# Substitutions in a minibinder against an SIS domain protein

The target is an SIS domain-containing protein from Pseudomonadota, possibly a single domain of it.

Target sequence: YRNDASTFAIDKAAEALAATHRTRGRIEFYGVGNSGVVALDAQHKFFRLGVNTISYSDGHMQVMSATLLGPGDCVVVISNSGRTRDLMDACDIARRNGATTIVITATGSPLAAAGQLHLAADHPEGYDRYSPMVSRLLHLMIIDVLATTVALRIGGGRLQPLLREMKNNLRSKRYA

Starting binder sequence: MIVKNSIELLKIKLKIIEKEGDLSPDLLDYVGDLVNRNLSRLKILIDEFGDDDDEEIEKKLKKRFKKYMKKAKKKN

Here is the predicted structure of the unmutated complex.
């Protein structure tokens, strides 16, 4: 079933991300254009979970950063078309270096084949030409599901003190 | 197609959250914020591409989530 396949893919990606976090590995998010906005949003959501993370929206930075990744690290590559050369190169480099590669992209694209774990982000051909915002909304929803699943795998015992301390430190910025 | 996929993503998220039970207060707020964002995004997609059946499903999911949040906050 499609629903069962989607749950399995999300579960596997969340396991990889949680495992990376547990060993203090680096989690990086790559995307360009509108997908770069999604990559930045993803970094912010995972940052709040105490994850060692950064996002890159520039293709040269993505390739350079992927070169530095290795076993125990993870990259999430976000692309609507799955045909962006710099993203493909970064994904291939990260995978060759032993990092876990998760791709959020169209089924049947070159990027979907290049990544180890594929989270499908499909919409009918033609939507991209009329509404690039549509693919961004879908990607953001996938990222939010992924972030939720990872947060639950990290668990409240570890997260509650961190989230509480972050909240307290932000309130203490008021000096009156 | 995109609306149906988005509905399924949200159903998956709600199922995962409901299965965990006993979420700590600040984790519950984190997860709840993300669900609210996905509900807002789903509404946008339904307004653009959905139909009355999709709107009814969205309303049921929103109500299901609100009910879950009330129960979870009472436990904390």
């Amino acid at each position: 079933y499609r629903n069962d396949a989607s749950t399995f893919a999300i579960d596997k990606a969340a396991e990889a991300l949680a495992a990376t976090h547990r060993t203090r590995g680096r989690i990086e998010f790559y995307g360009v254009g509108n997908s770069g906005v999604v990559a930045l949003d993803a970094q912010h959501k995972f940052f709040r979970l105490g994850v060692n993370t950064i996002s890159y929206s520039d293709g040269h930075m993505q390739v350079m950063s992927a070169t530095l990744l290795g076993p125990g690290d993870c990259v999430v590559v976000i692309s609507n078309s799955g045909r962006t050369r710099d993203l493909m190169d970064a994904c291939d480099i990260a995978r060759r270096n032993g990092a876990t590669t998760i791709v959020i992209t169209a089924t049947g694209s070159p990027l979907a084949a290049a990544g180890q774990l594929h989270l499908a982000a499909d919409h009918p051909e033609g939507y991209d030409r009329y509404s690039p915002m549509v693919s961004r909304l879908l990607h953001l929803m996938i990222i939010d599901v992924l972030a939720t699943t990872v947060a639950l795998r990290i668990g409240g015992g570890r997260l509650q003190p961190l989230l509480r301390e972050m909240k307290n430190n932000l309130r203490s910025k008021r000096y009156a | 197609m995109i609306v149906k996929n988005s509905i399924e993503l949200l159903k998956i998220k709600l199922k995962i959250i409901e299965k965990e039970g006993d979420l700590s207060p600040d984790l519950l707020d984190y997860v709840g914020d993300l669900v609210n964002r996905n509900l807002s995004r789903l509404k946008i997609l339904i307004d653009e591409f959905g139909d009355d059946d999709d709107e009814e499903i969205e309303k049921k999911l929103k109500k299901r989530f609100k009910k879950y949040m009330k129960k979870a906050k009472k436990k904390n």

Nothing here is measured in the lab: all structures are predicted, and each effect is judged by how a model rates the interface.

## Candidate 1: Ser6→Asp, Lys13→Arg, Leu27→Gly

With Ser6→Asp, Lys13→Arg and Leu27→Gly, the binder is far less likely to bind, by the model. In the starting design, binder Ser6 rests against target Met141, and binder Lys13 against target Val145 and Thr148. The candidate cannot be placed reliably, so its contacts are unknown. A charge beside methionine or a helix-loosening glycine could be responsible. The starting design remains the parent.

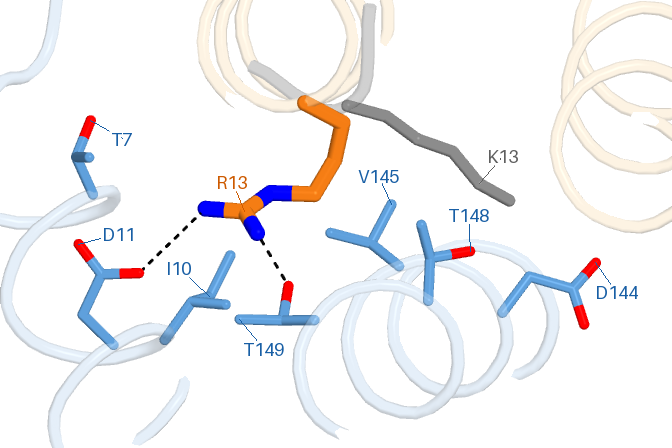
Binder Lys13→Arg, with the old side chain gray, the new one orange, and target residues including Asp144, Val145 and Thr148 blue. These views use one predicted model apiece and draw its polar contacts as dashes; a bond that most other predictions lack is treated as absent in the text.

## Candidate 2: Ser6→Ile

Predicted affinity is lower with Ser6→Ile, in the binder's first helix. Isoleucine keeps the contact with target Met141 and also reaches target Leu138, but binder Ile12 loses target Ile10. The branched side chain may be too bulky here, nudging the helix out of position. The parent is kept.

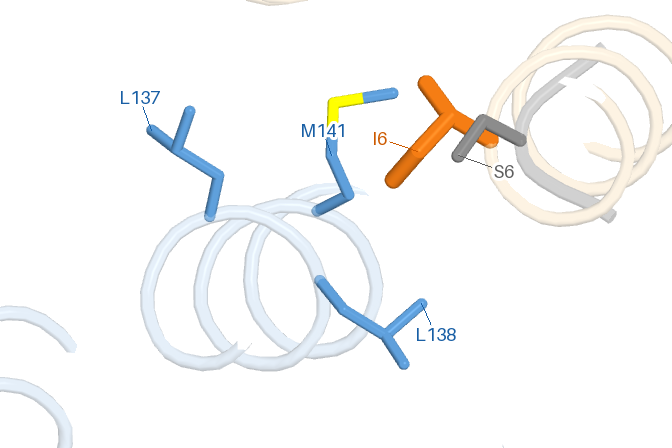
Binder Ser6→Ile with target Leu137, Leu138 and Met141.

## Candidate 3: Ser24→Pro

The binder carrying Ser24→Pro is predicted to bind far more tightly. The serine, in the loop just before the second helix, hydrogen-bonds to target Gln160. Proline gives up that bond and lies against target Gly156 and Gln160, while the backbone of binder Leu27 gains a hydrogen bond to the same glutamine. Proline restricts backbone motion, so it may hold this turn in a shape that suits the target. This candidate becomes the parent.

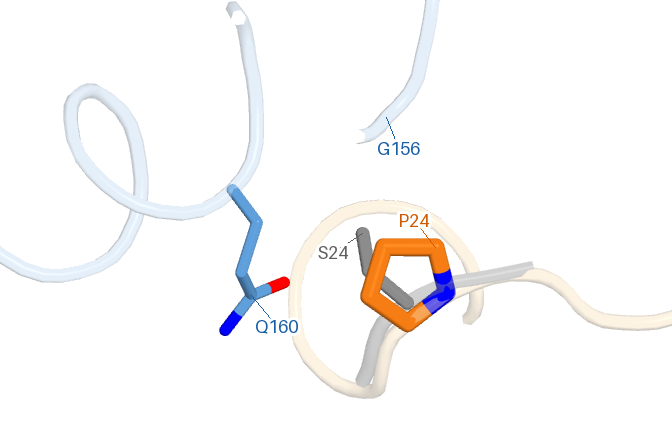
Binder Ser24→Pro with target Gly156 and Gln160.

## Candidate 4: Val31→Tyr

Val31→Tyr is predicted to be very harmful. In the parent, this valine on the second helix sits against target Thr148. The model finds no trustworthy arrangement for the tyrosine version, plausibly because a large ring cannot fit where the two proteins approach so closely. Valine stays.

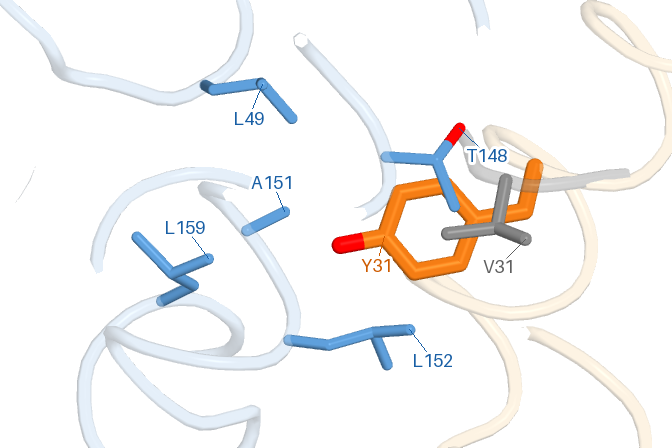
Binder Val31→Tyr with target Leu49, Thr148, Ala151 and Leu152.

## Candidate 5: Lys13→Leu, Tyr30→Arg, Phe49→Gln

Together, Lys13→Leu, Tyr30→Arg and Phe49→Gln have a strongly negative predicted effect. Binder Tyr30, on the second helix, nestles among target Arg48, Leu49 and Ala151 and hydrogen-bonds to the backbone of target Lys45. Arginine keeps only target Arg48, bonding to its backbone but bringing two positive charges together.

Binder Leu13 cannot make the lysine's hydrogen bond to the backbone of target Asp144. Binder Gln49 only grazes target Val134, whereas phenylalanine covers both it and target Tyr127. Any of these losses could matter, and the parent is unchanged.

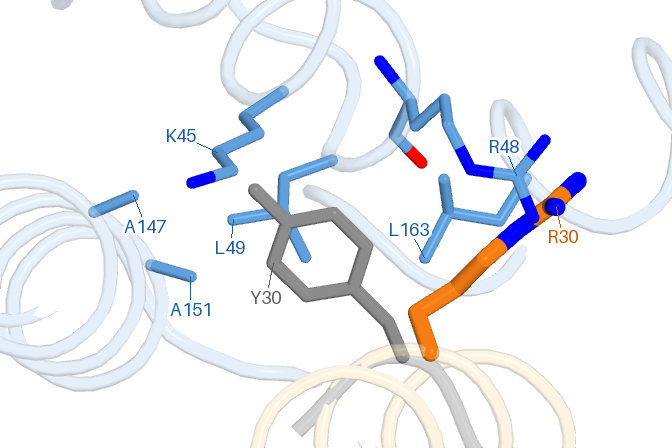
Binder Tyr30→Arg with target Lys45, Arg48, Leu49 and Ala151.

## Candidate 6: Asn5→Gln, Ser6→Ala

The pair Asn5→Gln and Ser6→Ala makes the binder more likely to bind, by the model. Binder Asn5 scarcely reaches target Asp122. Glutamine, one carbon longer, hydrogen-bonds to the backbone of target Ala120 and Asp122 and touches target Leu138. Binder Ala6 stays against target Met141, and binder Leu9 gains target Met141 and Val145. Longer reach at position 5 and a small, helix-favoring residue at position 6 may both contribute. Both are carried forward.

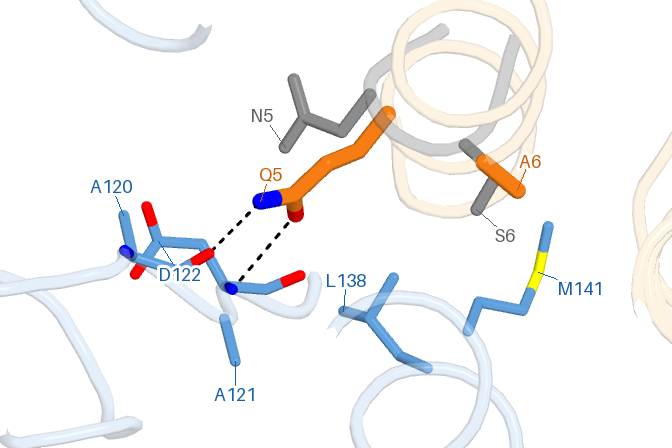
Binder Asn5→Gln and Ser6→Ala with target Ala120, Asp122, Leu138 and Met141.

## Candidate 7: Ile2→Thr, Leu9→Ala

With Ile2→Thr and Leu9→Ala, the design is predicted to bind more weakly. Binder Ile2 covers target Val134 and Leu138; threonine instead meets target Pro124 and hydrogen-bonds to the backbone of target Asp122. Binder Leu9 spans target Met141, Ile142 and Val145, while alanine hardly reaches the last of these. The new polar bonding apparently fails to repay the first helix's lost hydrophobic contact. Neither substitution is kept.

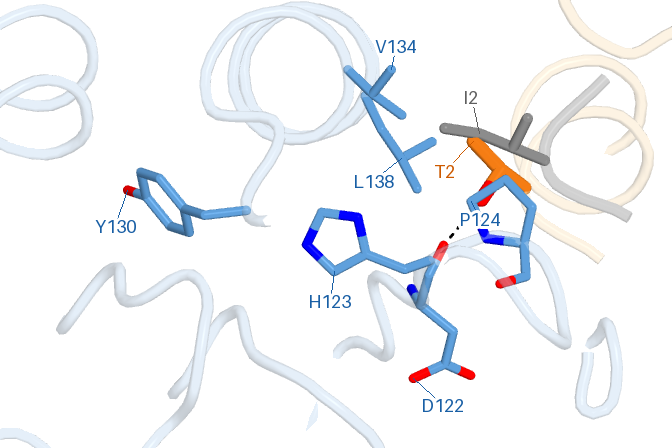
Binder Ile2→Thr with target Asp122, Pro124, Val134 and Leu138.

## Candidate 8: Glu8→Asp, Leu45→Val

Glu8→Asp with Leu45→Val is predicted to be harmless, though no gain. Both side chains shorten: binder position 8 loses its hydrogen bond to target Asn3, and binder position 45 nearly lets go of target Leu137. This suggests that neither contact is essential. The parent stands.

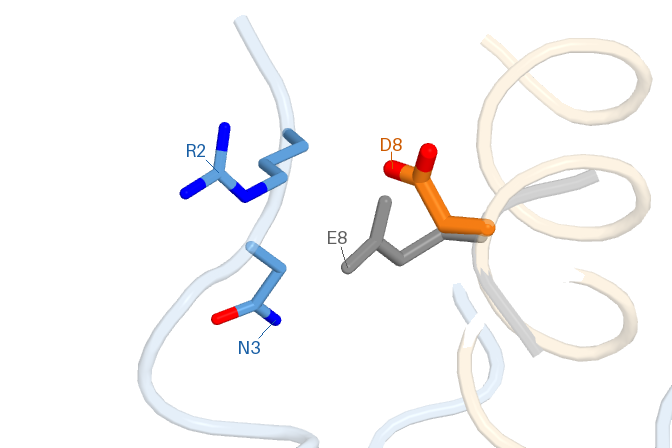
Binder Glu8→Asp with target Arg2 and Asn3.

## Candidate 9: Leu27→Arg, Phe49→Leu

Predicted affinity is much lower with Leu27→Arg and Phe49→Leu. Binder Leu27, early in the second helix, lies against target Leu159 and Leu163. Arginine hydrogen-bonds to the backbone of target Ala151 and Gly155, but loses target Leu163 and the backbone bond to target Gln160. Nearby, binder Pro24 leaves target Gly156.

At the helix's far end, binder Leu49 keeps target Val134 and trades target Tyr130 for Tyr127. A charge among leucines seems the likelier problem, although this pair does not isolate it. The parent is retained.

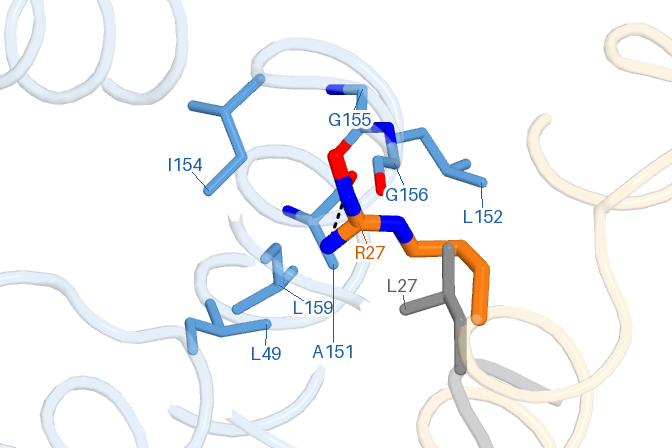
Binder Leu27→Arg with target Ala151, Ile154, Gly155 and Leu159.

## Candidate 10: Lys13→His, Pro25→Ile, Phe49→Leu

The combination of Lys13→His, Pro25→Ile and Phe49→Leu is predicted to be helpful. Binder His13 keeps the lysine's contacts with target Asp144, Val145 and Thr148, and adds a hydrogen bond to that threonine. Binder position 25 only brushes target Gln160 before and after, and binder Leu49 holds target Val134 but not Tyr130.

The histidine's bond is an appealing explanation, but the credit cannot be divided. Binder Leu49 is evidently tolerated here, which points further toward the arginine in candidate 9. All three substitutions enter the parent.

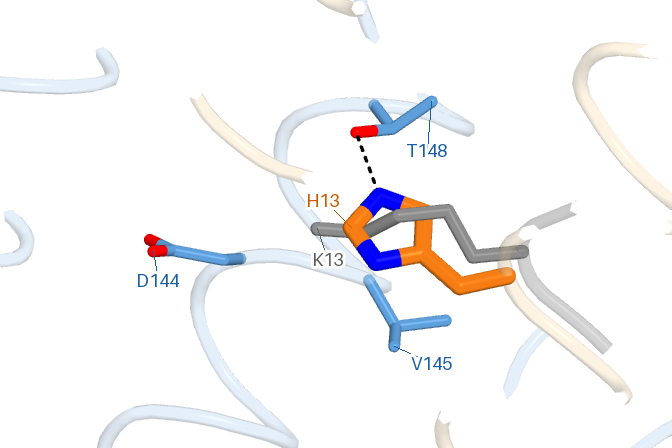
Binder Lys13→His with target Asp144, Val145 and Thr148.

## Candidate 11: Asn38→Leu, Arg41→His

Asn38→Leu and Arg41→His, both on the second helix, have a negative predicted effect. Contact with target Leu137, Leu140 and Met141 survives. However, binder position 38 loses its hydrogen bond to the backbone of target Met141, and binder position 41 loses both a bond to the backbone of target Leu140 and a salt bridge to target Asp144. A new salt bridge from binder Arg37 to target Asp41 seems not to compensate. The pair is dropped.

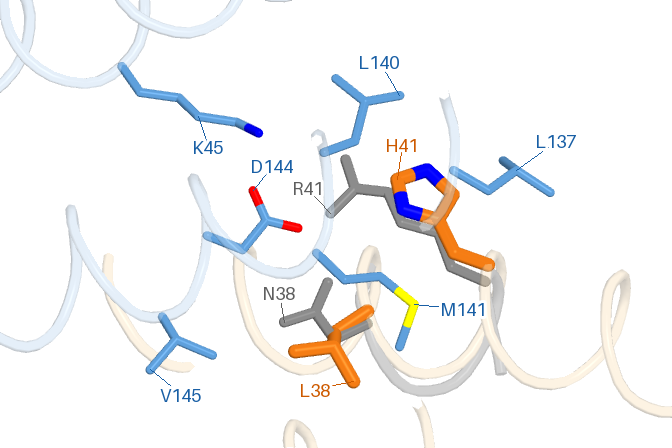
Binder Arg41→His and Asn38→Leu with target Leu137, Leu140, Met141 and Asp144.

## Candidate 12: His13→Phe, Leu45→Phe

With His13→Phe and Leu45→Phe, the design is less likely to bind, by the model. Binder Phe13 touches the same residues as histidine but cannot hydrogen-bond to target Thr148. Binder Phe45 adds target Leu138 and Met141 to the leucine's contacts, while binder Gln5 and Glu8 lose target Tyr1. The missing bond, crowding by the larger rings, or both may outweigh the added contact. The parent stays.

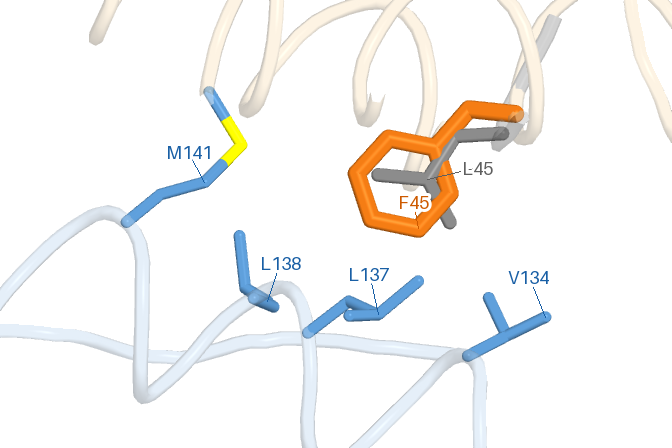
Binder Leu45→Phe with target Val134, Leu137, Leu138 and Met141.

## Candidate 13: Leu45→Ile

Leu45→Ile leaves predicted affinity about the same. Leucine touches target Val134 and Leu137, and isoleucine keeps only the latter. Together with the valine in candidate 8, this suggests that the position accepts various modest aliphatic side chains. The parent keeps leucine.

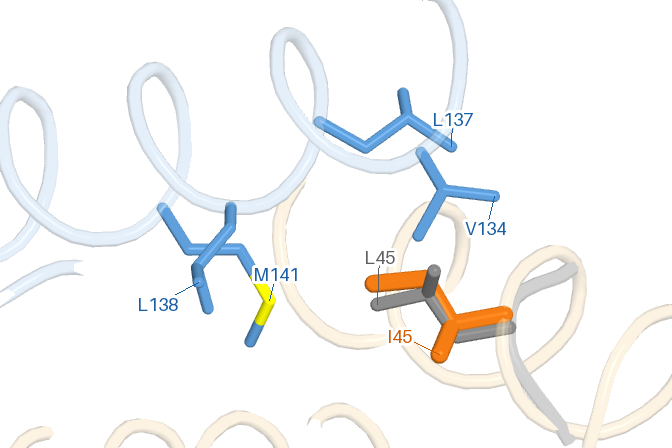
Binder Leu45→Ile with target Val134, Leu137, Leu138 and Met141.

## Candidate 14: Arg37→Asp, Asn38→Ala, Arg41→Tyr

The predicted effect of Arg37→Asp, Asn38→Ala and Arg41→Tyr is roughly neutral. Both binder arginines sit near the positive target Lys45. Binder Asp37 forms a salt bridge with that lysine but approaches the negative target Asp144. Binder Tyr41 still covers target Leu137, Leu140 and Met141, without the arginine's polar bonds. Binder Ala38 loses the bond to target Met141, while its backbone bonds to target Asp144.

Gains and losses may cancel, and the arginine and asparagine replaced in candidate 11 appear dispensable in this setting. The parent is unchanged.

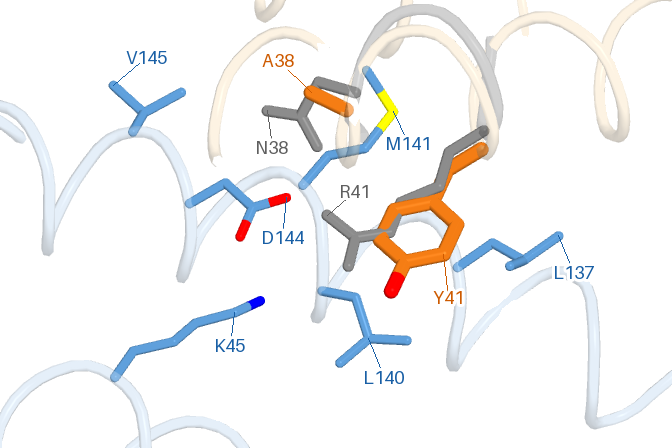
Binder Arg41→Tyr and Asn38→Ala with target Lys45, Leu137, Leu140, Met141 and Asp144.

## Candidate 15: Ile12→Phe

With Ile12→Phe, the binder is predicted to bind about as tightly as the parent. Isoleucine, on the first helix, touches target Asn3, Ser6 and Ile10; phenylalanine touches target Thr7, Ile10 and Val145. Binder Ile16 gains target Thr148 and Thr149, but binder Gln5 and Glu8 lose target Tyr1. The ring seems merely to redistribute contact and is not kept.

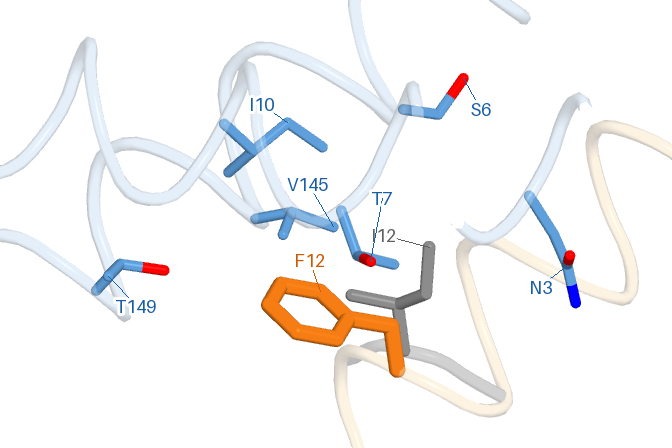
Binder Ile12→Phe with target Asn3, Ser6, Thr7, Ile10 and Val145.

## The final design

Candidate 10 is the best overall, with far higher predicted affinity than the start. It carries Asn5→Gln, Ser6→Ala, Lys13→His, Ser24→Pro, Pro25→Ile and Phe49→Leu.

Final sequence: MIVKQAIELLKIHLKIIEKEGDLPIDLLDYVGDLVNRNLSRLKILIDELGDDDDEEIEKKLKKRFKKYMKKAKKKN

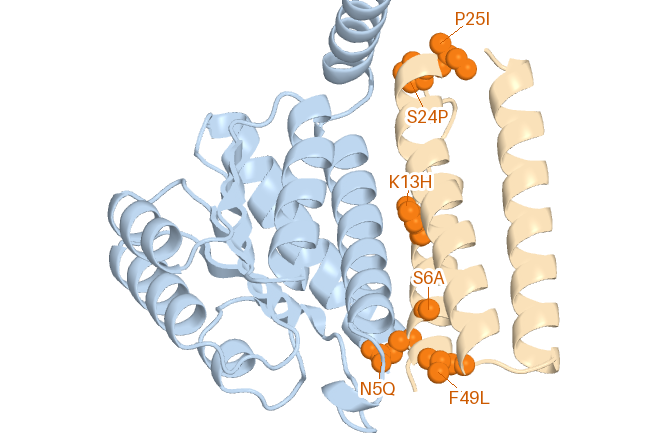
The final complex, with the target pale blue, the binder pale orange, and side chains that differ from the start as orange spheres.

## What this target wants from a binder

The predictions favor two helices covering the target's largely hydrophobic surface from Val134 to Leu152, with proline at binder position 24 beside target Gly156 and Gln160. That proline is the only gain traced to a single substitution.

On the binder's first helix, they favor substantial aliphatic side chains at 2 and 9, a small one at 6, and hydrogen-bonding ones at 5 and 13: glutamine reaching the target backbone at Asp122, and histidine meeting target Thr148. On the second helix, they favor keeping binder Leu27, Tyr30 and a compact Val31. Binder positions 37, 38 and 41 are best treated as a group facing target Lys45 and Asp144. Binder position 12 accepts isoleucine or phenylalanine, and 45 accepts leucine, isoleucine or valine.

The predictions argue most directly against bulk at binder positions 6 and 31. From combined substitutions, and so less certainly, they also discourage glycine or arginine at 27, arginine at 30, purely nonpolar residues at 13, and trimming the hydrophobic side chains at 2 and 9.